The binder covers a patch where helices meet a short stretch of strand and loop on a dual specificity protein phosphatase family protein from Heimdallarchaeum. The sequence used may be a single domain of that protein. All structures and outcomes here come from a computational model, so they are plausible predictions that no measurement has confirmed.

Target sequence: MVVNFSWLIENEIAGSAFPHLKSDIDFYYSQGIRAMVTLTASKPQFMDRIEQLNINHLHLPIIDFSVPHDKDIYTYLNFIEQNLPKNPVLVHCYAGIGRTGTMLALYLVWFKNLSGEDAINYVRHIRNPSIETLEQEDLVLSFANNINYHREAYKKYFN

Starting binder, a helical minibinder of 92 residues: SRTPEELDEDVMRMLQRLARRASAGDEAADEAFEHLSQVLMGRLRRQIAALEASGRGRRELARLQRFLARIEELAEEAERAVRRYRRRHGLQ

Here is the predicted structure of the unmutated complex.
């Protein structure tokens, strides 16, 4: 069982700590996970198992205690759009708290139209603790406050 | 550090904001409200069942039961308000 695994939204999107073991990958699969986002500098050690199970994988390194750049956010959101609803998504960093929580809040802003404050509060309610730094909070708030700019930038980035 | 009750209130305010938007014809807010309220109620029912089975955590159990009841009431109110909006605007 992977440390700190739980669904933000059942059968849709989940968070966890870093999967250190081959059996951690098998655990994800057993939970219905079919897509993964890795936020750490290094990919999981068992990429062969991930590929064998046909789990779609996005490696999107974010410096610990820091925030994604806009292009990273758009890549992440596009990966999710290509996978949901068919392929439930797992997002992980090292502890499954700071970077993972930030990306899960961005998911809620983008796909559920929540304000930044509501997205942060929801992630923290479901997955306590989540989102570690003021910079991470400010990123989510700013992204939501400028959502129309980001929707237009996203379109340009992919089209 | 925020108490569990303060976190519950944050979530209730979020749901209330979605419900108000839905009642004014915002279809995306209506979909988000319906989805997130169902997810939350399901989670709460599972937590309540686990506490009932353990026989421990009476204060936590009472808190969760009140929170669930509030979400259930809000969901019923929101459903009625959305139906009223649709009738007034000929949307069936």
């Amino acid at each position: 069982m992977v440390v700190n695994f739980s669904w933000l939204i059942e059968n849709e999107i989940a968070g966890s700590a870093f999967p250190h073991l081959k059996s951690d990958i098998d655990f994800y699969y057993s939970q219905g996970i079919r897509a993964m986002v890795t936020l750490t500098a290094s990919k999981p050690q068992f990429m062969d198992r991930i590929e064998q199970l046909n789990i779609n994988h996005l490696h999107l390194p974010i410096i610990d205690f820091s925030v994604p750049h806009d292009k990273d956010i758009y890549t992440y959101l596009n990966f999710i759009e290509q996978n949901l609803p068919k392929n439930p998504v797992l997002v992980h960093c090292y502890a499954g708290i700071g970077r993972t929580g930030t990306m899960l809040a961005l998911y809620l802003v983008w796909f559920k139209n929540l304000s930044g404050e509501d997205a942060i509060n929801y992630v923290r309610h479901i997955r306590n603790p989540s989102i570690e730094t003021l910079e991470q909070e400010d990123l989510v708030l700013s992204f939501a406050n400028n959502i129309n700019y980001h929707r237009e930038a996203y379109k340009k980035y992919f089209n | 550090s925020r108490t569990p009750e303060e976190l519950d209130e944050d979530v209730m305010r979020m749901l209330q904001r979605l419900a108000r938007r839905a009642s004014a014809g915002d279809e995306a807010a209506d979909e988000a409200f319906e989805h997130l309220s169902q997810v939350l109620m399901g989670r709460l029912r599972r937590q309540i069942a686990a506490l009932e089975a353990s026989g421990r955590g009476r204060r936590e159990l009472a808190r969760l039961q009140r929170f669930l009841a509030r979400i259930e009431e809000l969901a019923e109110e929101a459903e009625r308000a959305v139906r009223r909006y649709r009738r007034r605007h000929g949307l069936q």

At the start, the binder's first helix lies along the target's Asp118, Asn121, Tyr122 and His125. Its second helix runs past the target's Ile9, Lys112, Leu114 and Ile126, and its third contributes Phe67, which rests against the target's His125. Each candidate is compared with the parent, the best design up to that point. Substitutions always refer to the binder.

The first candidate combines D8K in the first helix with L36F in the second, and is predicted to bind better. Leu36 touches the target's Leu114 and Tyr122, and the larger phenylalanine also reaches Leu108 and Lys112. Lys8 gives up the aspartate's hydrogen bond to the target's His125. Elsewhere, binder Leu7 and Arg46 join the interface, while Leu18, Arg21 and His35 lose contacts. The gain cannot be assigned to either substitution, and both are carried forward.

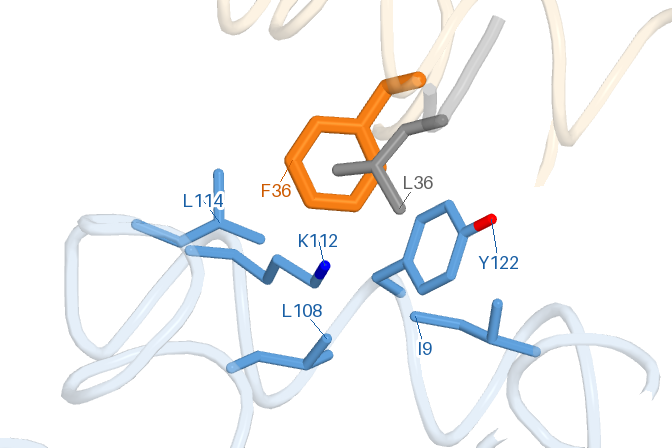
L36F beside the target's Leu108, Lys112, Leu114 and Tyr122, with the old side chain in gray, the new one in orange and target residues in blue. In every panel, a dashed line is a polar contact in that particular model; a bond that most other predictions lack is treated as absent in the text.

L40I, in the second helix, is expected to give a much weaker binder. Leu40 rests against the target's Tyr122, and with isoleucine the model finds no reliable placement for the binder. The two residues are equally large and nonpolar, so shape is the likely issue: isoleucine branches closer to the backbone.

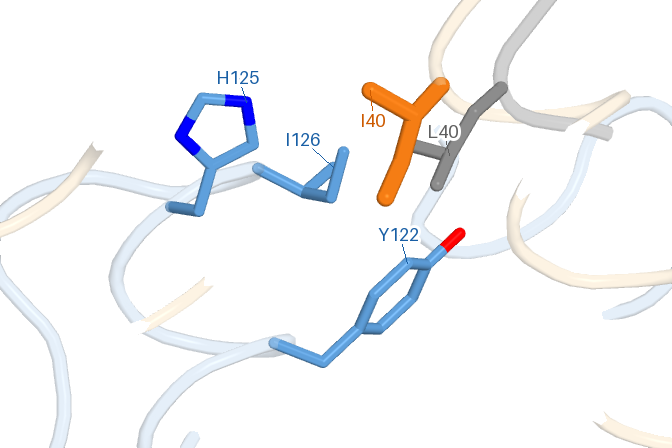
L40I with the target's Tyr122, His125 and Ile126.

The predicted effect of L7Q, in the first helix, is negative. Leu7 lies against the target's Arg124 and His125. Glutamine keeps the histidine contact and forms a hydrogen bond to the target's Asn128, but leaves Arg124, and binder Arg46 loses its packing against the target's Glu10. An exposed hydrogen bond apparently does not make up for the lost packing.

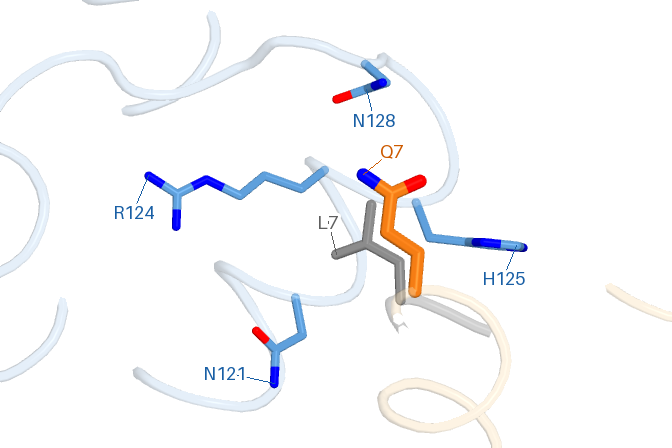
L7Q among the target's Arg124, His125 and Asn128.

Together, K8H and R43D are predicted to be very harmful. In the parent, Lys8 only grazes the target's His125, and Arg43, in the second helix, lies against Ile126. The candidate has no dependable bound structure. An acid may be unwelcome so near the target's nonpolar Ile126, though the histidine could also contribute.

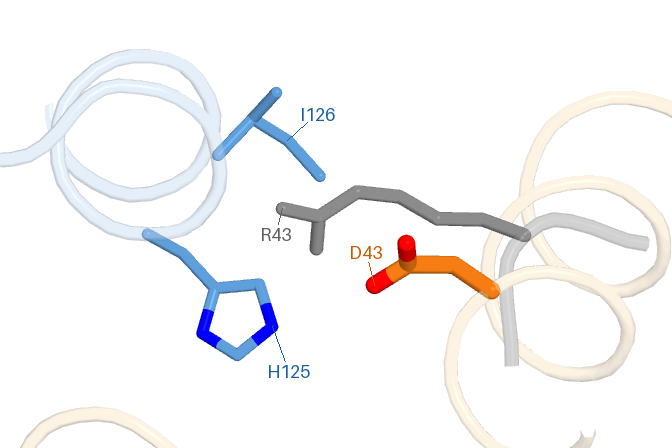
R43D next to the target's His125 and Ile126.

With V11L, the design is predicted to bind far worse. Val11, in the first helix, sits against the target's Tyr122 and His125, and the leucine variant cannot be docked with any certainty. The space beside these rings may be too closely fitted for a longer side chain.

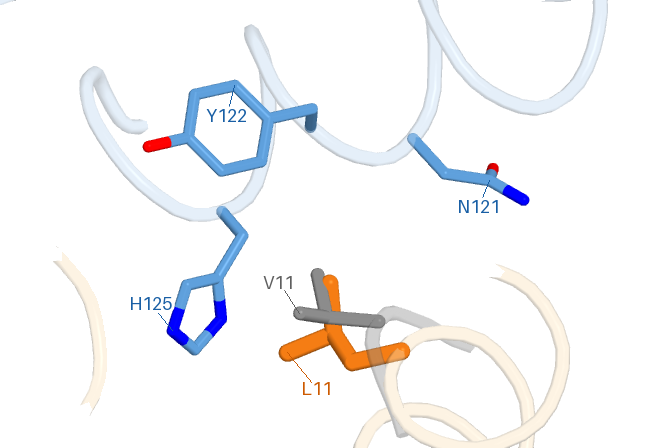
V11L with the target's Asn121, Tyr122 and His125.

H35R, in the second helix, has a strongly negative predicted effect. His35 contacts the target's Lys112, and arginine leaves the binding mode unresolved. Replacing a compact ring with a long, positively charged side chain next to a lysine plausibly causes repulsion.

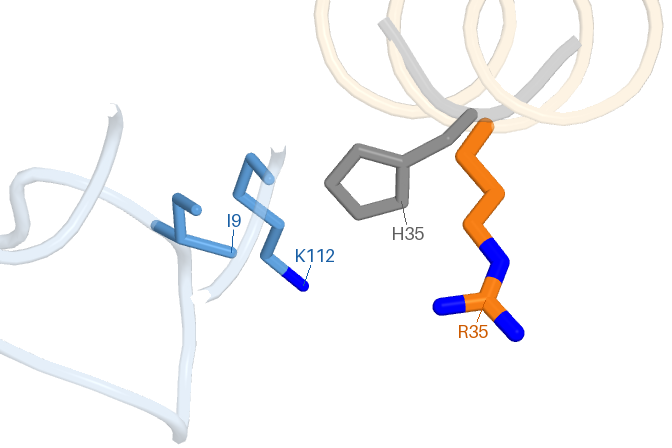
H35R overlaid on the parent's pose, near the target's Ile9 and Lys112.

V39E, one turn along that helix, is predicted to be helpful. Val39 makes only glancing contact with the target's Ile9 and Tyr122. Glutamate lays its carbon chain against Ile9 and hydrogen bonds to the backbone of the target's Glu10, while binder Arg43 gains hydrogen bonds to the backbone of the target's Trp7 and Leu8. The extra reach and polar tip seem to suit this edge of the site. This candidate becomes the parent.

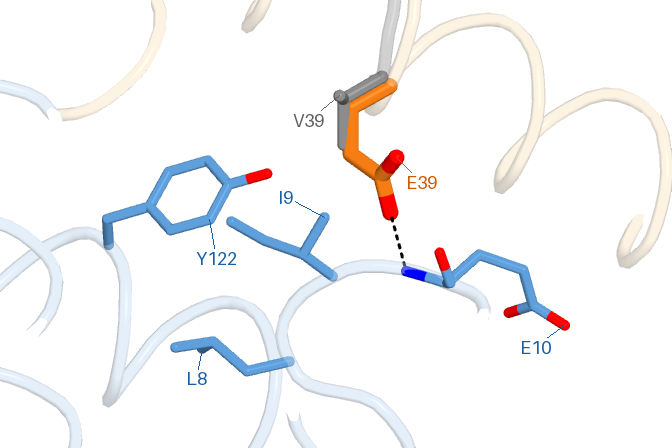
V39E with the target's Leu8, Ile9, Glu10 and Tyr122.

A candidate carrying V11A and R46T is expected to be a far weaker binder. Alanine shortens the side chain that meets the target's Tyr122 and His125. Threonine removes the charge with which Arg46, in the second helix, forms a salt bridge to the target's Glu10. No trustworthy complex emerges, and either loss could be responsible.

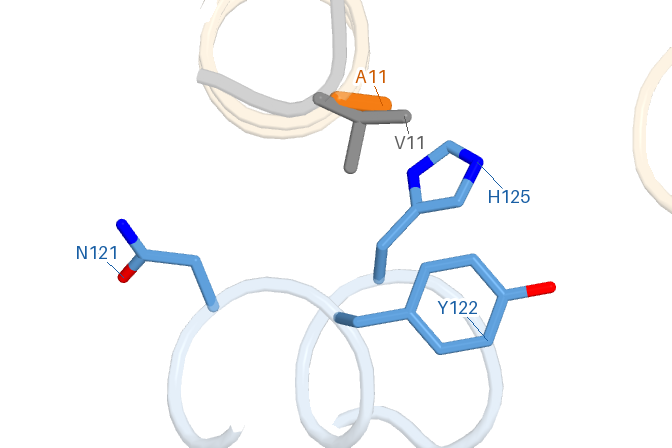
V11A near the target's Asn121, Tyr122 and His125.

K8D with F36L, restoring the starting residues at both positions, is predicted to be harmless, with about the same result as the parent. Asp8 recovers its hydrogen bond to the target's His125, and Leu36 withdraws from Leu108 and Lys112. Binder Leu18, Arg21 and Ala32 gain contacts as Leu7 and Val11 lose some. With Glu39 present, the two arrangements appear comparable. The parent keeps Lys8 and Phe36.

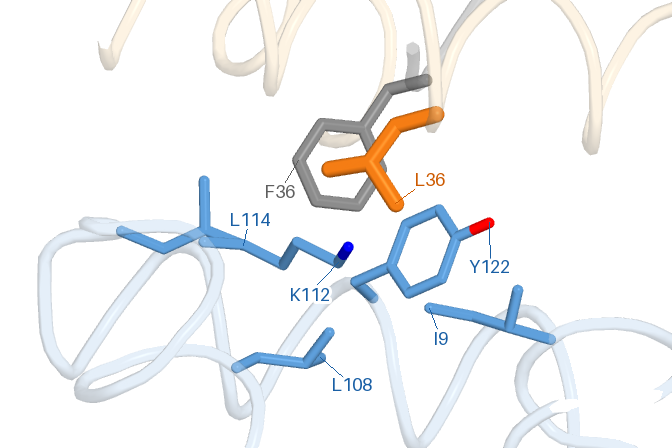
F36L with the target's Leu108, Lys112, Leu114 and Tyr122.

D10E, in the first helix, makes little predicted difference. Both acids touch the target's Asn121, and binder Leu7 now does too. The longer glutamate also comes close to the like charge of the target's Glu117, which may offset any benefit. It is not kept.

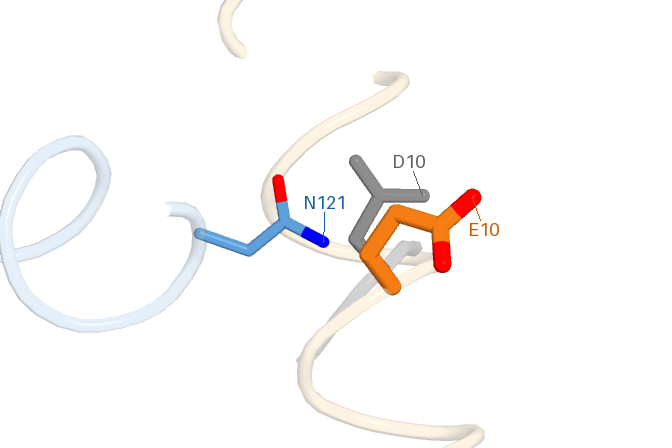
D10E beside the target's Asn121.

Pairing R17Y with F67I is predicted to make binding much worse. Tyrosine cannot form the salt bridge that Arg17, in the first helix, makes with the target's Asp118. Isoleucine removes the ring that Phe67 sets against the target's His125. The model cannot settle on a complex, and the two effects cannot be separated here.

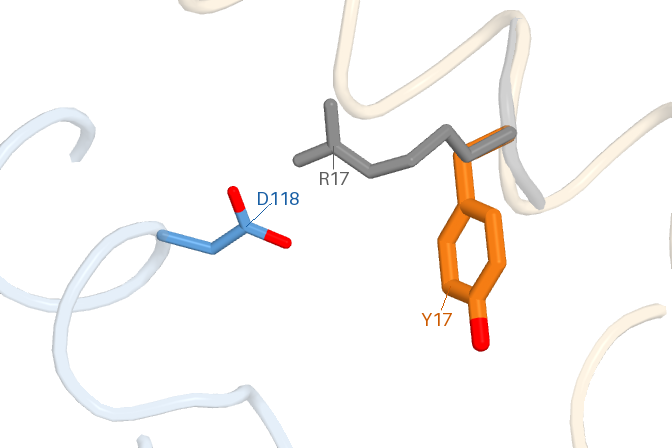
R17Y overlaid on the parent's pose, by the target's Asp118.

For R43E with R46Q, the predicted effect is strongly negative. In the parent, Arg43 touches the target's Ile126 and donates hydrogen bonds to the backbone of Trp7 and Leu8, while Arg46 pairs with the target's Glu10. The candidate's position on the target is uncertain. Losing both positive charges and adding an acid probably makes the second helix a poor match for this acidic loop.

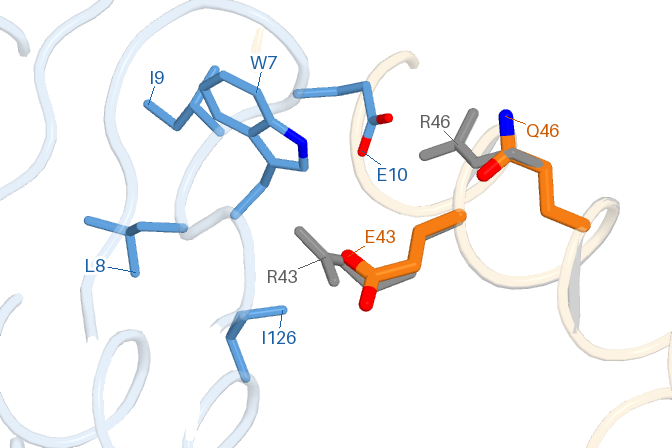
R43E and R46Q overlaid on the parent's pose, with the target's Trp7, Leu8, Glu10 and Ile126.

V11A on its own is predicted to be very harmful. Alanine still touches the target's His125 but no longer reaches Tyr122, and a new contact between binder Leu7 and the target's Asn128 does not compensate. This substitution is enough to account for the earlier result with R46T. Since leucine also fares badly, position 11 appears to need valine's size and shape.

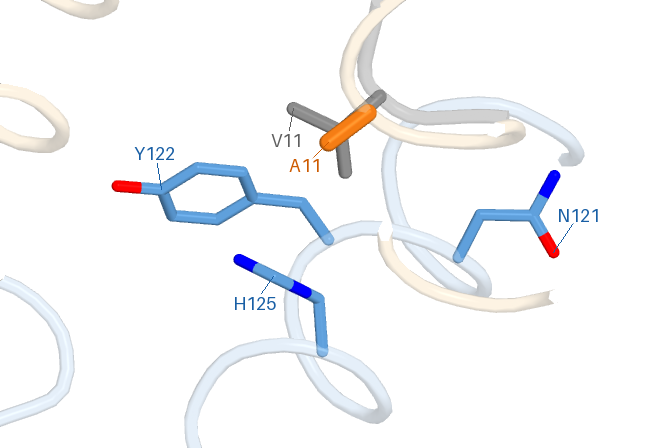
V11A with the target's Asn121, Tyr122 and His125.

The R17I candidate is expected to be a much weaker binder. Isoleucine has no charge to offer the target's Asp118, and the model again fails to place the binder convincingly. Together with the R17Y candidate, this suggests that the salt bridge is an important anchor.

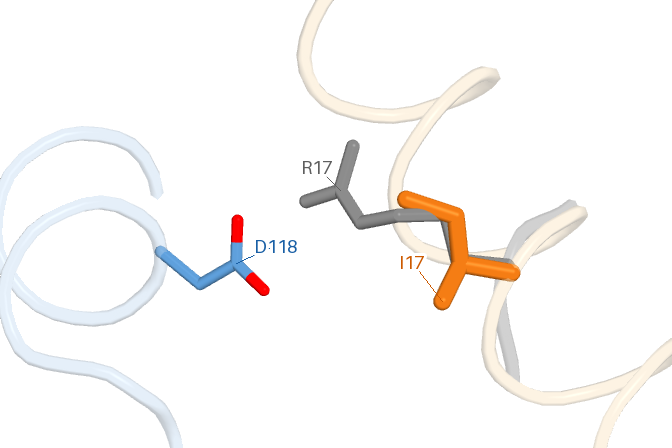
R17I overlaid on the parent's pose, opposite the target's Asp118.

D10N and R43N together are predicted to be helpful. Asn10 keeps the contact with the target's Asn121 and sheds a negative charge near the target's Glu117 and Asp118. Asn43 loses the arginine's backbone hydrogen bonds and only brushes the target's Ile126. The contacts do not explain the gain; reduced repulsion at position 10 is one possibility, but neither substitution is tested alone. Both pass into the new parent.

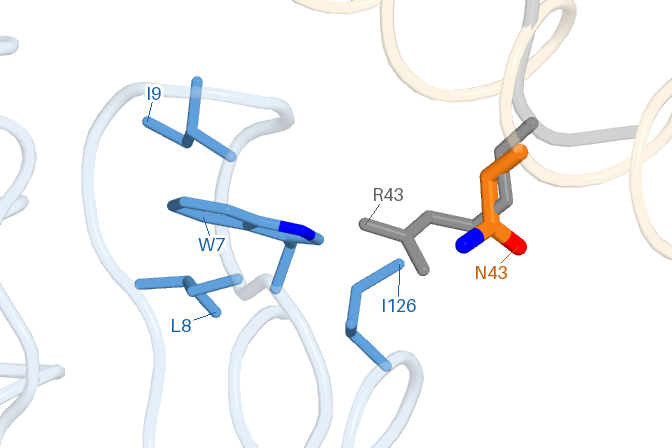
R43N with the target's Trp7, Leu8, Ile9 and Ile126.

With P4E and R46Y, the binder is predicted to bind far worse. Pro4, at the start of the first helix, just reaches the target's Asn128, and Arg46 forms its salt bridge with the target's Glu10. Neither replacement holds a consistent contact, and binder Val11 loses the target's Tyr122. The missing salt bridge is a plausible cause, although P4E may share the responsibility.

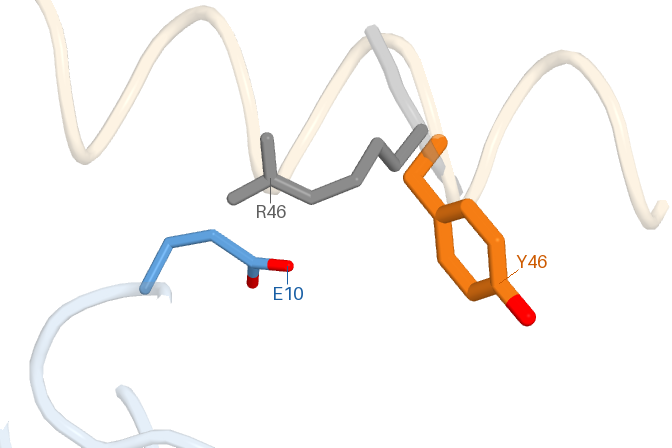
R46Y near the target's Glu10.

K8D alone leaves predicted binding about the same. Aspartate hydrogen bonds to the target's His125, which lysine hardly reaches. Binder Leu7 and Asn43 gain contacts with the target's Asn128 and Ile126, respectively, but Leu40 loses Tyr122. Position 8 seems to accept either charge, and Lys8 stays.

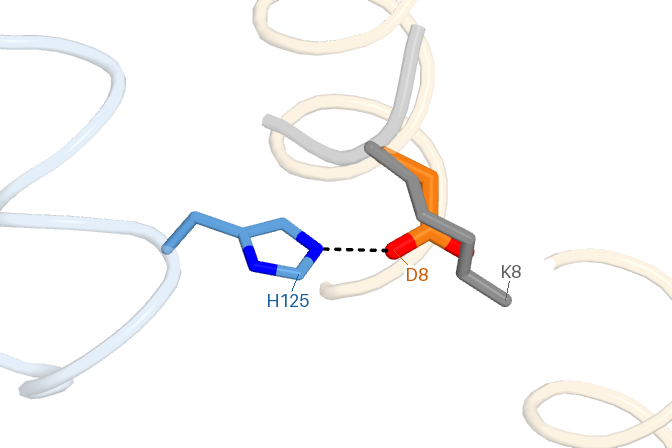
K8D beside the target's His125.

H35F is expected to give a stronger binder. His35 touches the target's Lys112, and phenylalanine keeps that contact while extending to Ile9. An uncharged, nonpolar ring probably suits the isoleucine and the lysine's carbon chain, consistent with the poor result for arginine here. The substitution is kept.

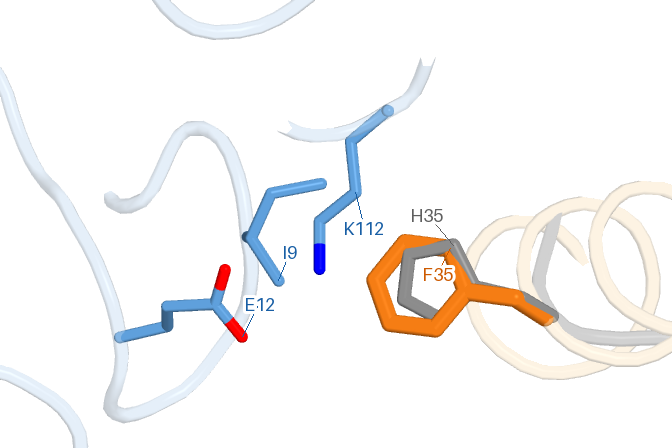
H35F with the target's Ile9, Glu12 and Lys112.

This last candidate is the best overall. It carries D8K, D10N, H35F, L36F, V39E and R43N, is modelled with a confident interface, and is predicted to bind far better than the starting design.

Final binder: SRTPEELKENVMRMLQRLARRASAGDEAADEAFEFFSQELMGNLRRQIAALEASGRGRRELARLQRFLARIEELAEEAERAVRRYRRRHGLQ

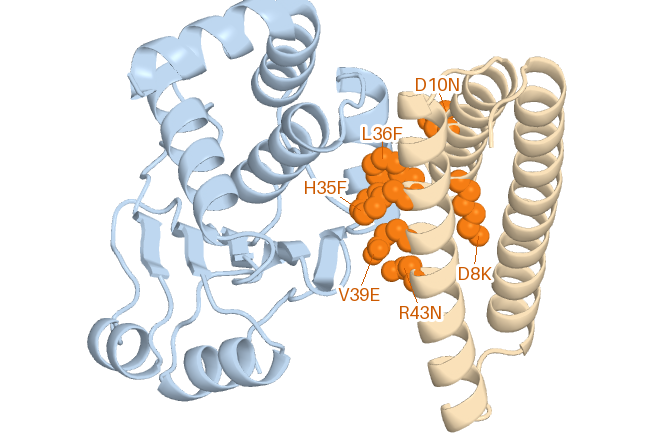
The final complex, with the target in pale blue, the binder in pale orange and the side chains that differ from the start as orange spheres.

For this target, the predictions favor a closely fitted nonpolar center with charged anchors at its edges. Around the target's Tyr122 and His125, they favor valine at binder position 11 and leucine at 40, with Leu7 covering the target's Arg124. Binder Met14 and Phe67 also contact this region, though neither is varied alone. Beside the target's Ile9 and Lys112, phenylalanine is preferred at 35, while phenylalanine and leucine both appear workable at 36.

At the edges, the predictions favor Arg17 opposite the target's Asp118 and Glu39 reaching the backbone of the target's Glu10. Arg46, paired with that glutamate's side chain, looks worth keeping, although it is only ever replaced alongside another substitution. Asparagines at 10 and 43 are favored as a pair, and position 8 takes lysine or aspartate. The changes to avoid are a larger or smaller residue at 11, isoleucine at 40, glutamine at 7, arginine at 35, loss of the positive charge at 17 and, less certainly, an acid at 43.